Student: A striking glutamate sits on a helix of our target, a TetR family regulatory protein from Micrococcaceae, ringed by the starting nanobody's CDR2 side chains.

Here is the target: MCYKLRVPKVVNAAARRADVADAVFRIIATDGLARVSLREVAAEADLVVGSVRHYFTDSAELLEHAFATANERLELRLSARLPAVQAAAERDDADGLREASLALLAEFLPLDGNSAAECSARTEFRLASRGNAGLQAEAERGYRAAAAVVGQLIQAFRPEGRLEDLVVEAERLMSLLDGLSLHALVHTRWLDAAMCRSVLLAHLASLESREI

And here is the starting nanobody: EVQLLESGGGEVQPGGSLRLSCAASGFTFSRYSMSWYRQAPGKQREWVSTISSRGNTYYAESVKGRFTISRDNAKNTLYLQMSSLRAEDTAVYYCAAHFIDDDAPDPYLSEIFYYWGQGTLVTVKP

The two are predicted to dock like this:
């Protein structure tokens, strides 16, 4: 006698939370932040509302989770790249520093479909945090995490630089990344990946030149 | 003082399983993301998996579906459950903690700290 049990789909809480975050990003990309609700997210993720409600009490908690997820995914990509920047700087390898820095900075940009949805969502969450106390803590945490990496990159180019000058250069670079991201999301016919890389290379060249 | 101590490595046949542990001390474990890295002989260290302080998990494509990262914040312990092991998984596996000094007055001046364990060897027999 052979009895074959139907193996139920294994539900991993972390995987389910990732599915919910991805659904939020798609809703934002299509309909905007205001359309996010437990019901809309459940429909987008192909889940029943009860499944979403199991993990999230209300849409505020759901938005906070999605924002944190967008930031954590960027932080992961930056963490993967930063050691190569630091190693090149320690070796005094100027070409290696440029290449590693370009790879790191490109991780901020919406250069494929998945990163475009994430980047778009992160941008809308950052703006919404001005009027939403529930999002403000994550906005501050996420900004500091990205800013720290940018500061480390600037320090790699200017190891003997004055701290106030480093802060200005880091702010200049962060502003460039925000602007490029917005342009790449909105003006896709003009600002493709090749142009984004050209702008990043021009910026890195400005860091390599002496300004004394 | 931050300390990370890996254990659970060893020899295993292809298709086998191992569970790695990393005992952490010297910091508030629950507040930080934790990662596993690995380094095969003659290769550069590569990222394997990360679990965030919120419990979100991330995997390198080469291990997705085969490895499961988890944490026990009450025990200050990070885990890596490895299954369906292959010869190319042979490496020294490192626990890592990545810190950003969130008390810095200017976020661009925040320091980034990387802490590594000593590693535990995993050998998958050919």
């Amino acid at each position: 006698m052979c009895y074959k049990l139907r193996v139920p789909k294994v539900v991993n809480a972390a995987a389910r939370r990732a599915d919910v975050a991805d659904a939020v990003f798609r809703i934002i990309a299509t309909d905007g932040l205001a359309r996010v609700s437990l019901r809309e997210v459940a429909a987008e993720a192909d889940l029943v509302v009860g499944s979403v409600r199991h993990y999230f009490t209300d849409s505020a908690e759901l938005l906070e989770h999605a924002f944190a997820t967008a930031n954590e995914r960027l932080e992961l990509r930056l963490s993967a790249r930063l050691p190569a920047v630091q190693a090149a700087a320690e070796r005094d390898d100027a070409d290696g520093l440029r290449e590693a820095s370009l790879a790191l900075l490109a991780e901020f940009l919406p250069l494929d479909g998945n990163s475009a949805a994430e980047c778009s969502a992160r941008t809308e969450f950052r703006l919404a945090s001005r009027g939403n106390a529930g999002l403000q803590a994550e906005a501050e945490r996420g900004y500091r995490a990205a800013a720290a990496v940018v500061g480390q990159l600037i320090q790699a180019f200017r190891p003997e630089g004055r701290l106030e000058d480093l802060v200005v250069e880091a702010e200049r670079l962060m502003s460039l990344l925000d602007g490029l991201s917005l342009h790449a999301l909105v003006h896709t016919r003009w600002l493709d990946a090749a142009m984004c890389r050209s702008v990043l290379l021009a910026h890195l060249a400005s860091l390599e030149s002496r300004e004394i | 003082e931050v300390q990370l101590l890996e254990s659970g490595g060893g020899e295993v046949q292809p298709g086998g399983s191992l569970r790695l542990s990393c005992a952490a001390s010297g910091f508030t474990f629950s507040r930080y993301s934790m990662s596993w890295y690995r380094q095969a002989p003659g290769k550069q260290r590569e990222w394997v998996s990360t679990i965030s302080s919120r419990g979100n998990t991330y995997y390198a494509e080469s291990v997705k579906g085969r490895f499961t990262i988890s944490r026990d914040n009450a025990k200050n312990t990070l885990y890596l459950q490895m299954s369906s092991l292959r010869a190319e998984d042979t490496a020294v596996y490192y626990c890592a903690a990545h810190f950003i000094d969130d008390d810095a007055p200017d976020p661009y001046l925040s320091e980034i700290f990387y802490y590594w364990g000593q590693g535990t060897l995993v050998t998958v027999k050919p």

How do they meet?

Tutor: The structures and binding outcomes here are all computed by a prediction model, not measured. That glutamate is target E72, with each chain numbered sequentially rather than by an antibody scheme. Binder S52, N56 and Y58 hydrogen-bond to it, and R54 forms a salt bridge. CDR3 covers another helical patch, where binder Y108 lies among target Y143, A147, A170, E171 and M174.

Student: With the start as our working design, what does Y58D+A104E+I112L do?

Tutor: This candidate is expected to be a much weaker binder. Binder Y58 rests against target E72, R73 and L76, while A104's backbone bonds to target R144 and I112 touches target A148, V149 and Q152. The mutant cannot be placed reliably. Aspartate may be repelled by E72, but the three mutations cannot be separated.

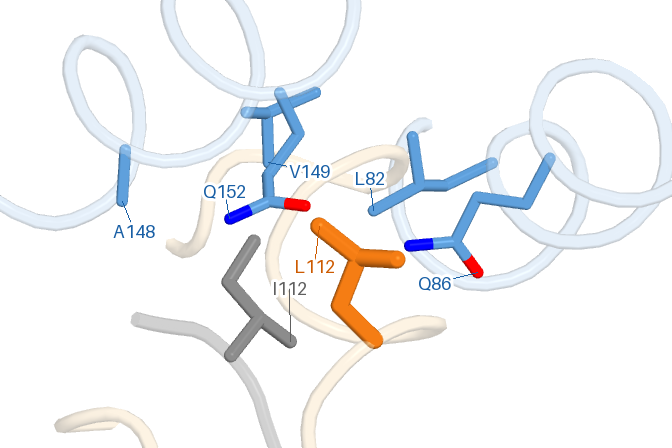
I112L is overlaid on the earlier pose near target A148, V149 and Q152, with the old side chain gray, the new one orange and target residues blue. Dashes in these pictures mark polar contacts in a single prediction; some don't hold up in repeat predictions, and the text doesn't count them.

Student: What about D102V+S110G in CDR3?

Tutor: The predicted effect is positive, and this becomes the working design. Binder D102 only grazes target R144, whereas valine lies against R141, R144 and A145, perhaps exploiting the arginines' hydrocarbon stems. Glycine gives up serine's hydrogen bond to target R144 but bonds to target Q152 through its backbone. Either mutation could supply the gain.

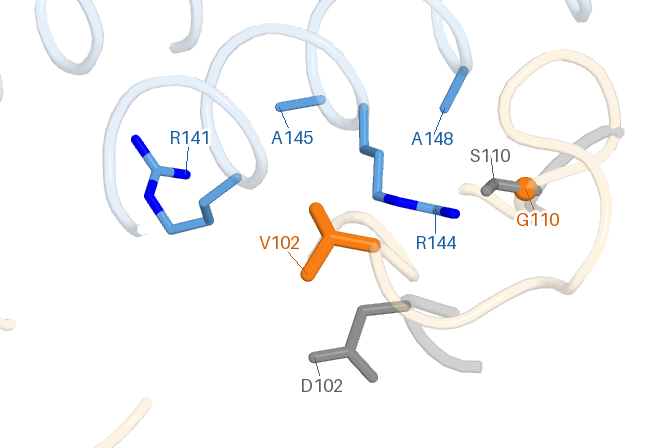
S110G and D102V are shown with target R141, R144, A145 and A148.

Student: And R54F+P105L?

Tutor: The predicted effect is strongly negative. In the working design, binder R54 hydrogen-bonds to target H65, and P105 brushes target R144. No dependable pose emerges afterward. Phenylalanine cannot make that hydrogen bond, and removing proline may loosen CDR3.

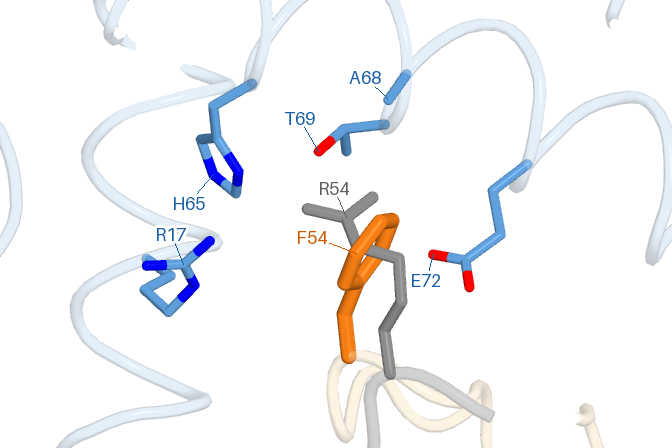
R54F appears beside target H65, A68 and E72.

Student: How does D106N+E111P+I112V fare?

Tutor: It is expected to be a stronger binder, so all three CDR3 mutations carry forward. Their own contacts don't explain why: N106 still meets target V167, P111 still skims target Q152, and V112 keeps target L82, A148, V149 and Q152. Proline might steady the loop, and shedding two negative charges might help.

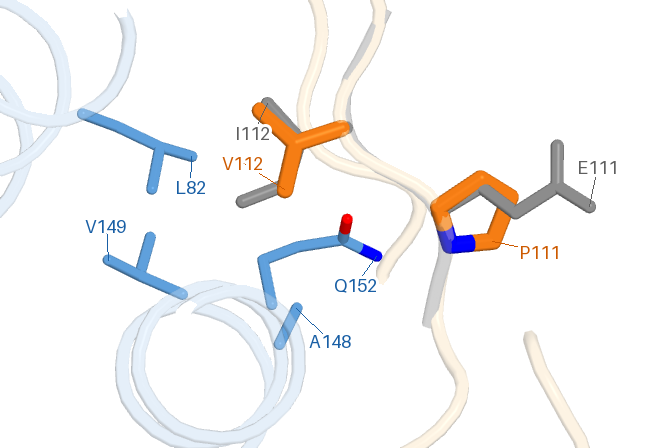
I112V and E111P are drawn with target L82, A148, V149 and Q152.

Student: What happens with Y58Q+Y108N?

Tutor: Predicted binding is much weaker. Binder Y58 hydrogen-bonds to target E72, and binder Y108 to target Y143 and E171, while both rings press against nonpolar surface. The candidate has no convincing placement. Amides can hydrogen-bond too, but probably lack the reach and broad face of these tyrosines.

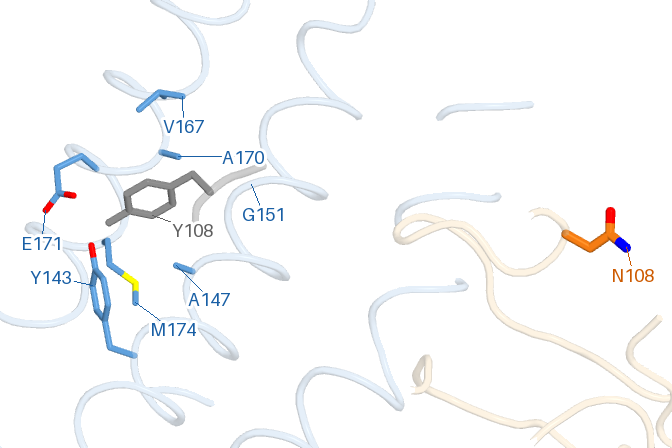
Y108N is superimposed on the earlier pose among target Y143, A147, E171 and M174.

Student: Does V102E+Y114H change anything?

Tutor: It has a large negative predicted effect. E102 still touches target R141 and makes a backbone bond to R144, but loses valine's packing against R144 and A145. Binder Y114 bonds to the backbone of target S79 and covers L82 and P83, whereas histidine scarcely reaches S79. Lost packing may outweigh any attraction between glutamate and the arginines.

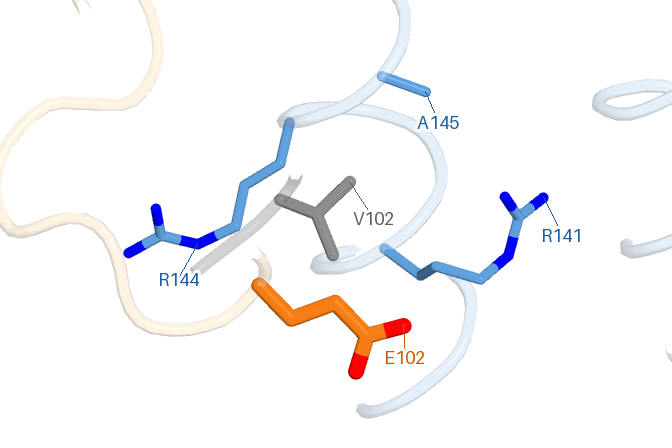
V102E is shown near target R141, R144 and A145.

Student: What about R54V+V102I+Y108I?

Tutor: That is expected to be a far weaker binder. V54 loses the salt bridge to target E72 and a hydrogen bond to the backbone of target A68. I108 retains much of the packing, but loses target M174 and the bonds to target Y143 and E171. Since I102 preserves valine's contacts, the other two mutations are likelier causes.

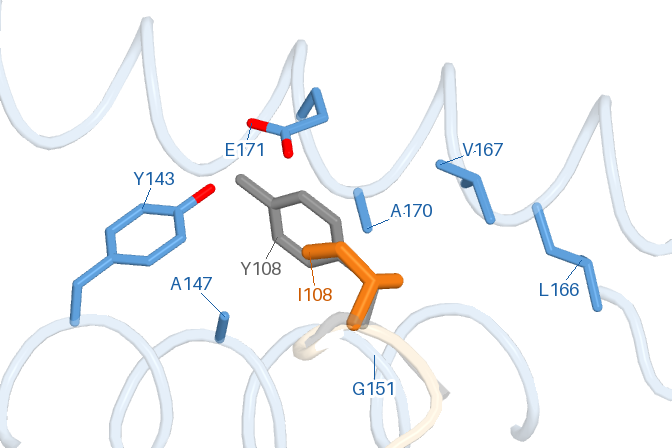
Y108I is pictured with target Y143, A147, V167 and E171.

Student: And N56R+L109W?

Tutor: The predicted effect is sharply negative. Binder N56 hydrogen-bonds to target E72, and L109 leans on target V167. With both enlarged, the pose is uncertain. Arginine could complement E72 in charge, so crowding at either position is one possible explanation.

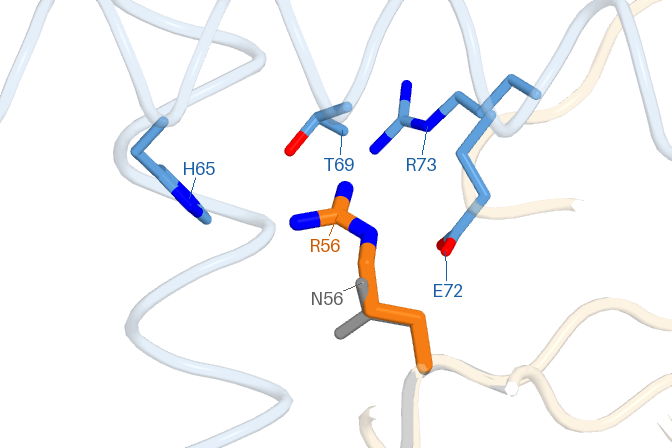
N56R is laid onto the earlier pose beside target T69, E72 and R73.

Student: How about S52E+D103F?

Tutor: Binding is expected to fall steeply. The small binder S52 hydrogen-bonds to target E72, while binder D103 has no lasting contact. No trustworthy pose remains to inspect, but putting a longer, negatively charged side chain beside E72 plausibly causes repulsion.

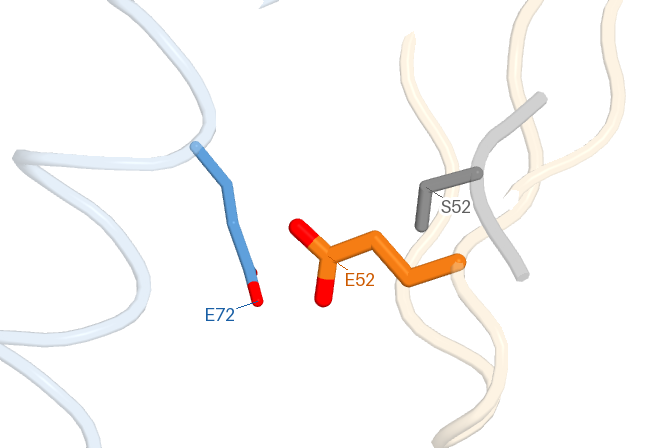
S52E is displayed with target E72.

Student: What does H98Y+I100D do?

Tutor: It gives a much weaker predicted binder. In CDR3, H98 rests on target S79 and I100 on target A145. The candidate finds no settled position. Placing aspartate against alanine could strip water from a charge without compensation, and tyrosine may be too bulky at 98.

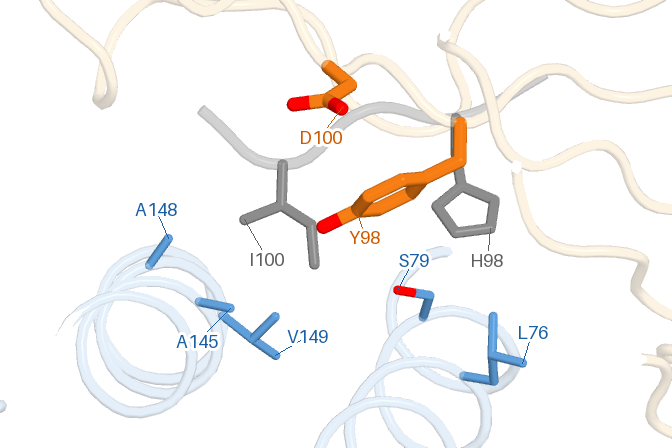
I100D and H98Y are overlaid on the earlier pose near target L76, S79 and A145.

Student: And I100V+Y108P?

Tutor: The predicted effect is heavily negative, and the new contacts are unclear. Valine shortens the side chain touching target A145. Proline removes the ring and hydroxyl that engage target Y143 and E171, and also constrains the backbone, making it the likelier culprit.

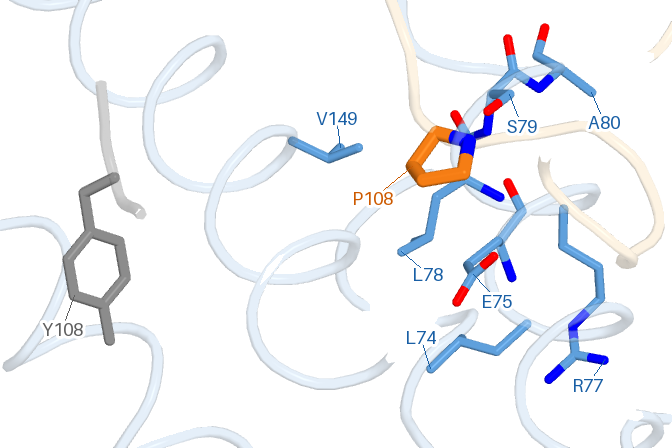
Y108P is superimposed on the earlier pose, with target E75, L78, S79 and V149 drawn.

Student: What comes of R54Y+Y58K+Y108M?

Tutor: This candidate is expected to be a much weaker binder, with no reliable pose. Binder R54 and Y58 both engage target E72, and lysine's charge at 58 evidently doesn't rescue the combination. Methionine at 108 is hydrophobic but cannot reproduce tyrosine's hydrogen bonds to target Y143 and E171.

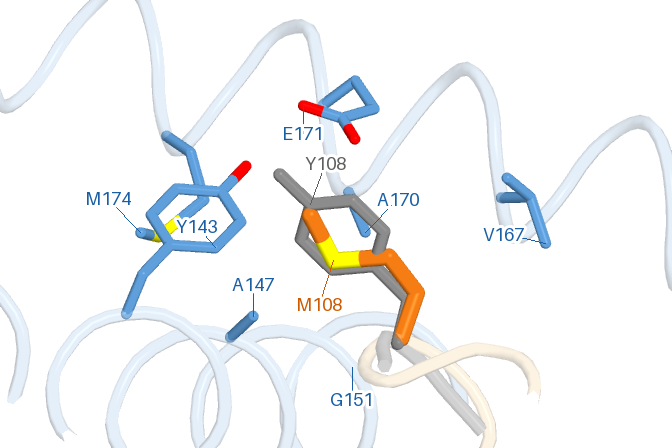
Y108M appears among target Y143, A147, E171 and M174.

Student: What about H98S+F113I?

Tutor: The predicted effect is positive, making this the working design. Serine touches target S79 less than histidine does, and binder position 113 has no consistent target contact before or after. Those contacts don't explain the gain. Framework Y37 acquires a hydrogen bond to the backbone of target A80, so the nanobody may settle a little differently.

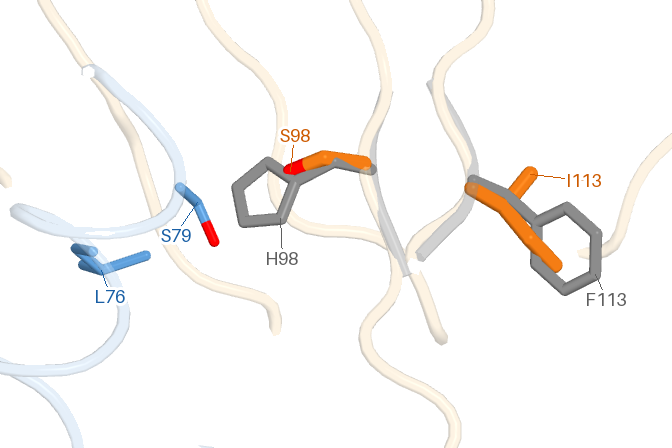
H98S and F113I are shown with target L76 and S79.

Student: How does R54S+N106D+V112I compare?

Tutor: It is expected to bind far more weakly. Serine replaces the salt bridge to target E72 with a hydrogen bond, D106 makes only glancing contact with target V167, and I112 keeps valine's partners. The lost charge pairing may matter, but this candidate also reverses two mutations from an earlier gain.

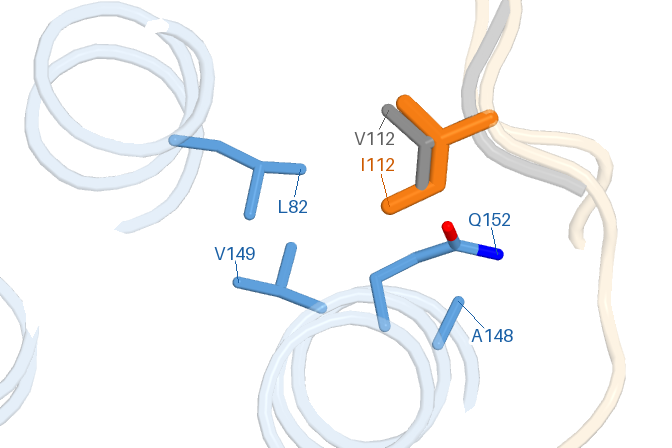
V112I is drawn against target L82, A148, V149 and Q152.

Student: What happens with Y58D+Y108N?

Tutor: It is expected to be a much weaker binder and cannot be positioned with confidence. It removes the binder's rings from target R73 and L76 and from the patch around target M174. Y58D also turns a hydrogen-bond partner of target E72 into an acid, so repulsion may add to the lost packing.

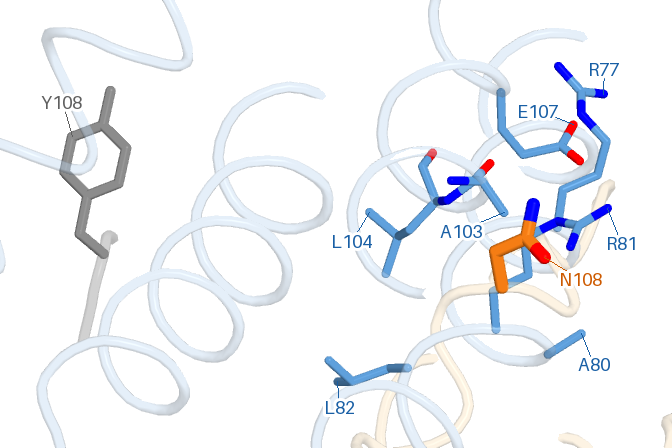
Y108N is overlaid on the earlier pose, with target R77, A80, R81 and L82 drawn.

Student: And N56D+I100L+V102L?

Tutor: The predicted effect is strongly negative. D56 gains a salt bridge to target R17, but puts a negative charge beside target E72, where asparagine makes a hydrogen bond. L100 loses contact with target E75, and L102 loses packing against target R144 and A145. Both repulsion and a poorer fit of the leucines could contribute.

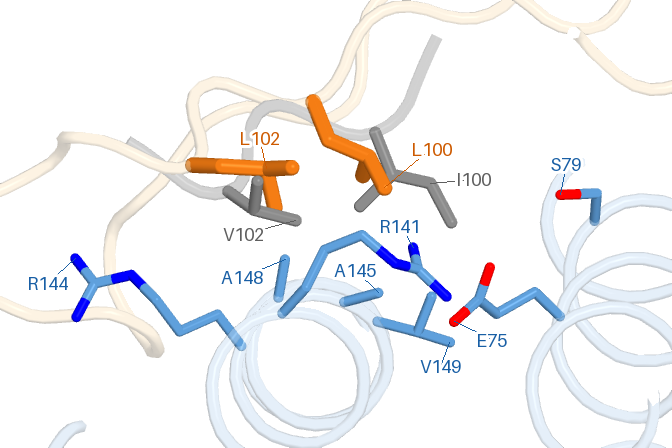
I100L and V102L are pictured with target E75, R141, R144 and A145.

Student: What does S52R+Y108F+V112A do?

Tutor: Predicted binding drops greatly, leaving no clear pose. Arginine may crowd serine's place beside target E72. Phenylalanine keeps the ring but lacks the hydroxyl for target Y143 and E171, and alanine offers less surface to target L82 and V149. The hydroxyl's own contribution isn't isolated.

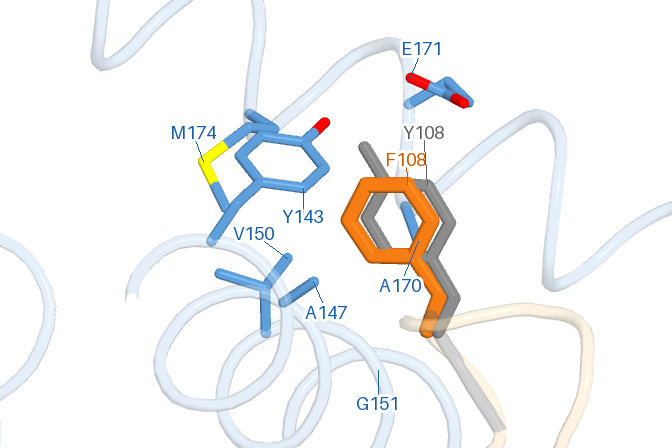
Y108F is shown among target Y143, A147, E171 and M174.

Student: And D101P+V102K?

Tutor: The predicted effect is large and negative. Proline loses D101's faint contact with target A148. Lysine only grazes target R144, where valine fits against R141, R144 and A145. Those arginines may repel it, and proline may distort the loop.

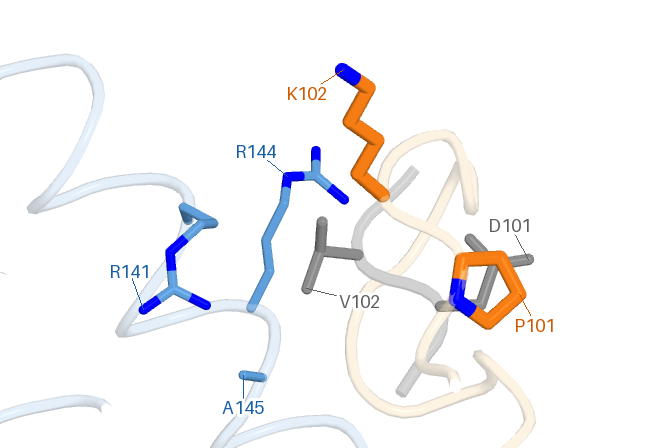
V102K and D101P appear with target R141, R144 and A145.

Student: Which design comes out best overall?

Tutor: The one carrying H98S+D102V+D106N+S110G+E111P+I112V+F113I, all in CDR3. It is expected to be a much stronger binder than the start, and its interface is predicted with confidence.

Its sequence is: EVQLLESGGGEVQPGGSLRLSCAASGFTFSRYSMSWYRQAPGKQREWVSTISSRGNTYYAESVKGRFTISRDNAKNTLYLQMSSLRAEDTAVYYCAASFIDVDAPNPYLGPVIYYWGQGTLVTVKP

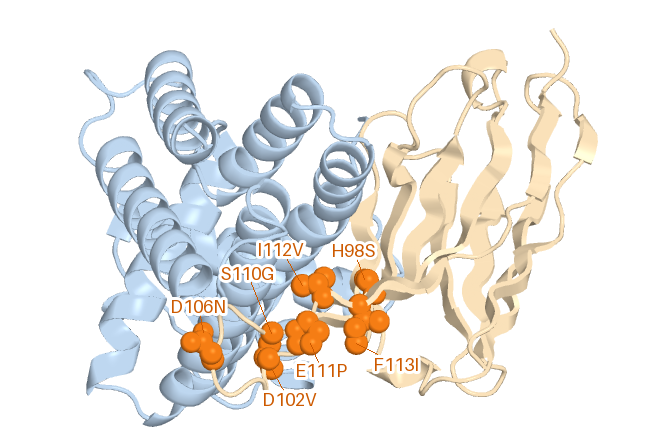
The whole final complex shows the target in pale blue, the binder in pale orange and side chains that differ from the start as orange spheres.

Student: So what does this target want from a binder?

Tutor: The predictions favor surrounding target E72 with hydrogen-bond donors and a positive charge from the binder: a small S52, a neutral N56, R54 for the salt bridge, and Y58, whose ring also covers target R73 and L76. In CDR3 they favor tyrosine at 108, combining packing with bonds to target Y143 and E171, and at 114, against target S79, L82 and P83. Compact, branched hydrophobic side chains suit binder 100, 102 and 112, as isoleucine, valine and valine.

They disfavor acids beside target E72, a charge of either sign at binder 102, and replacing those tyrosines or R54. Because every candidate combines mutations, these preferences are inferences from recurring patterns, and no single mutation's effect is established.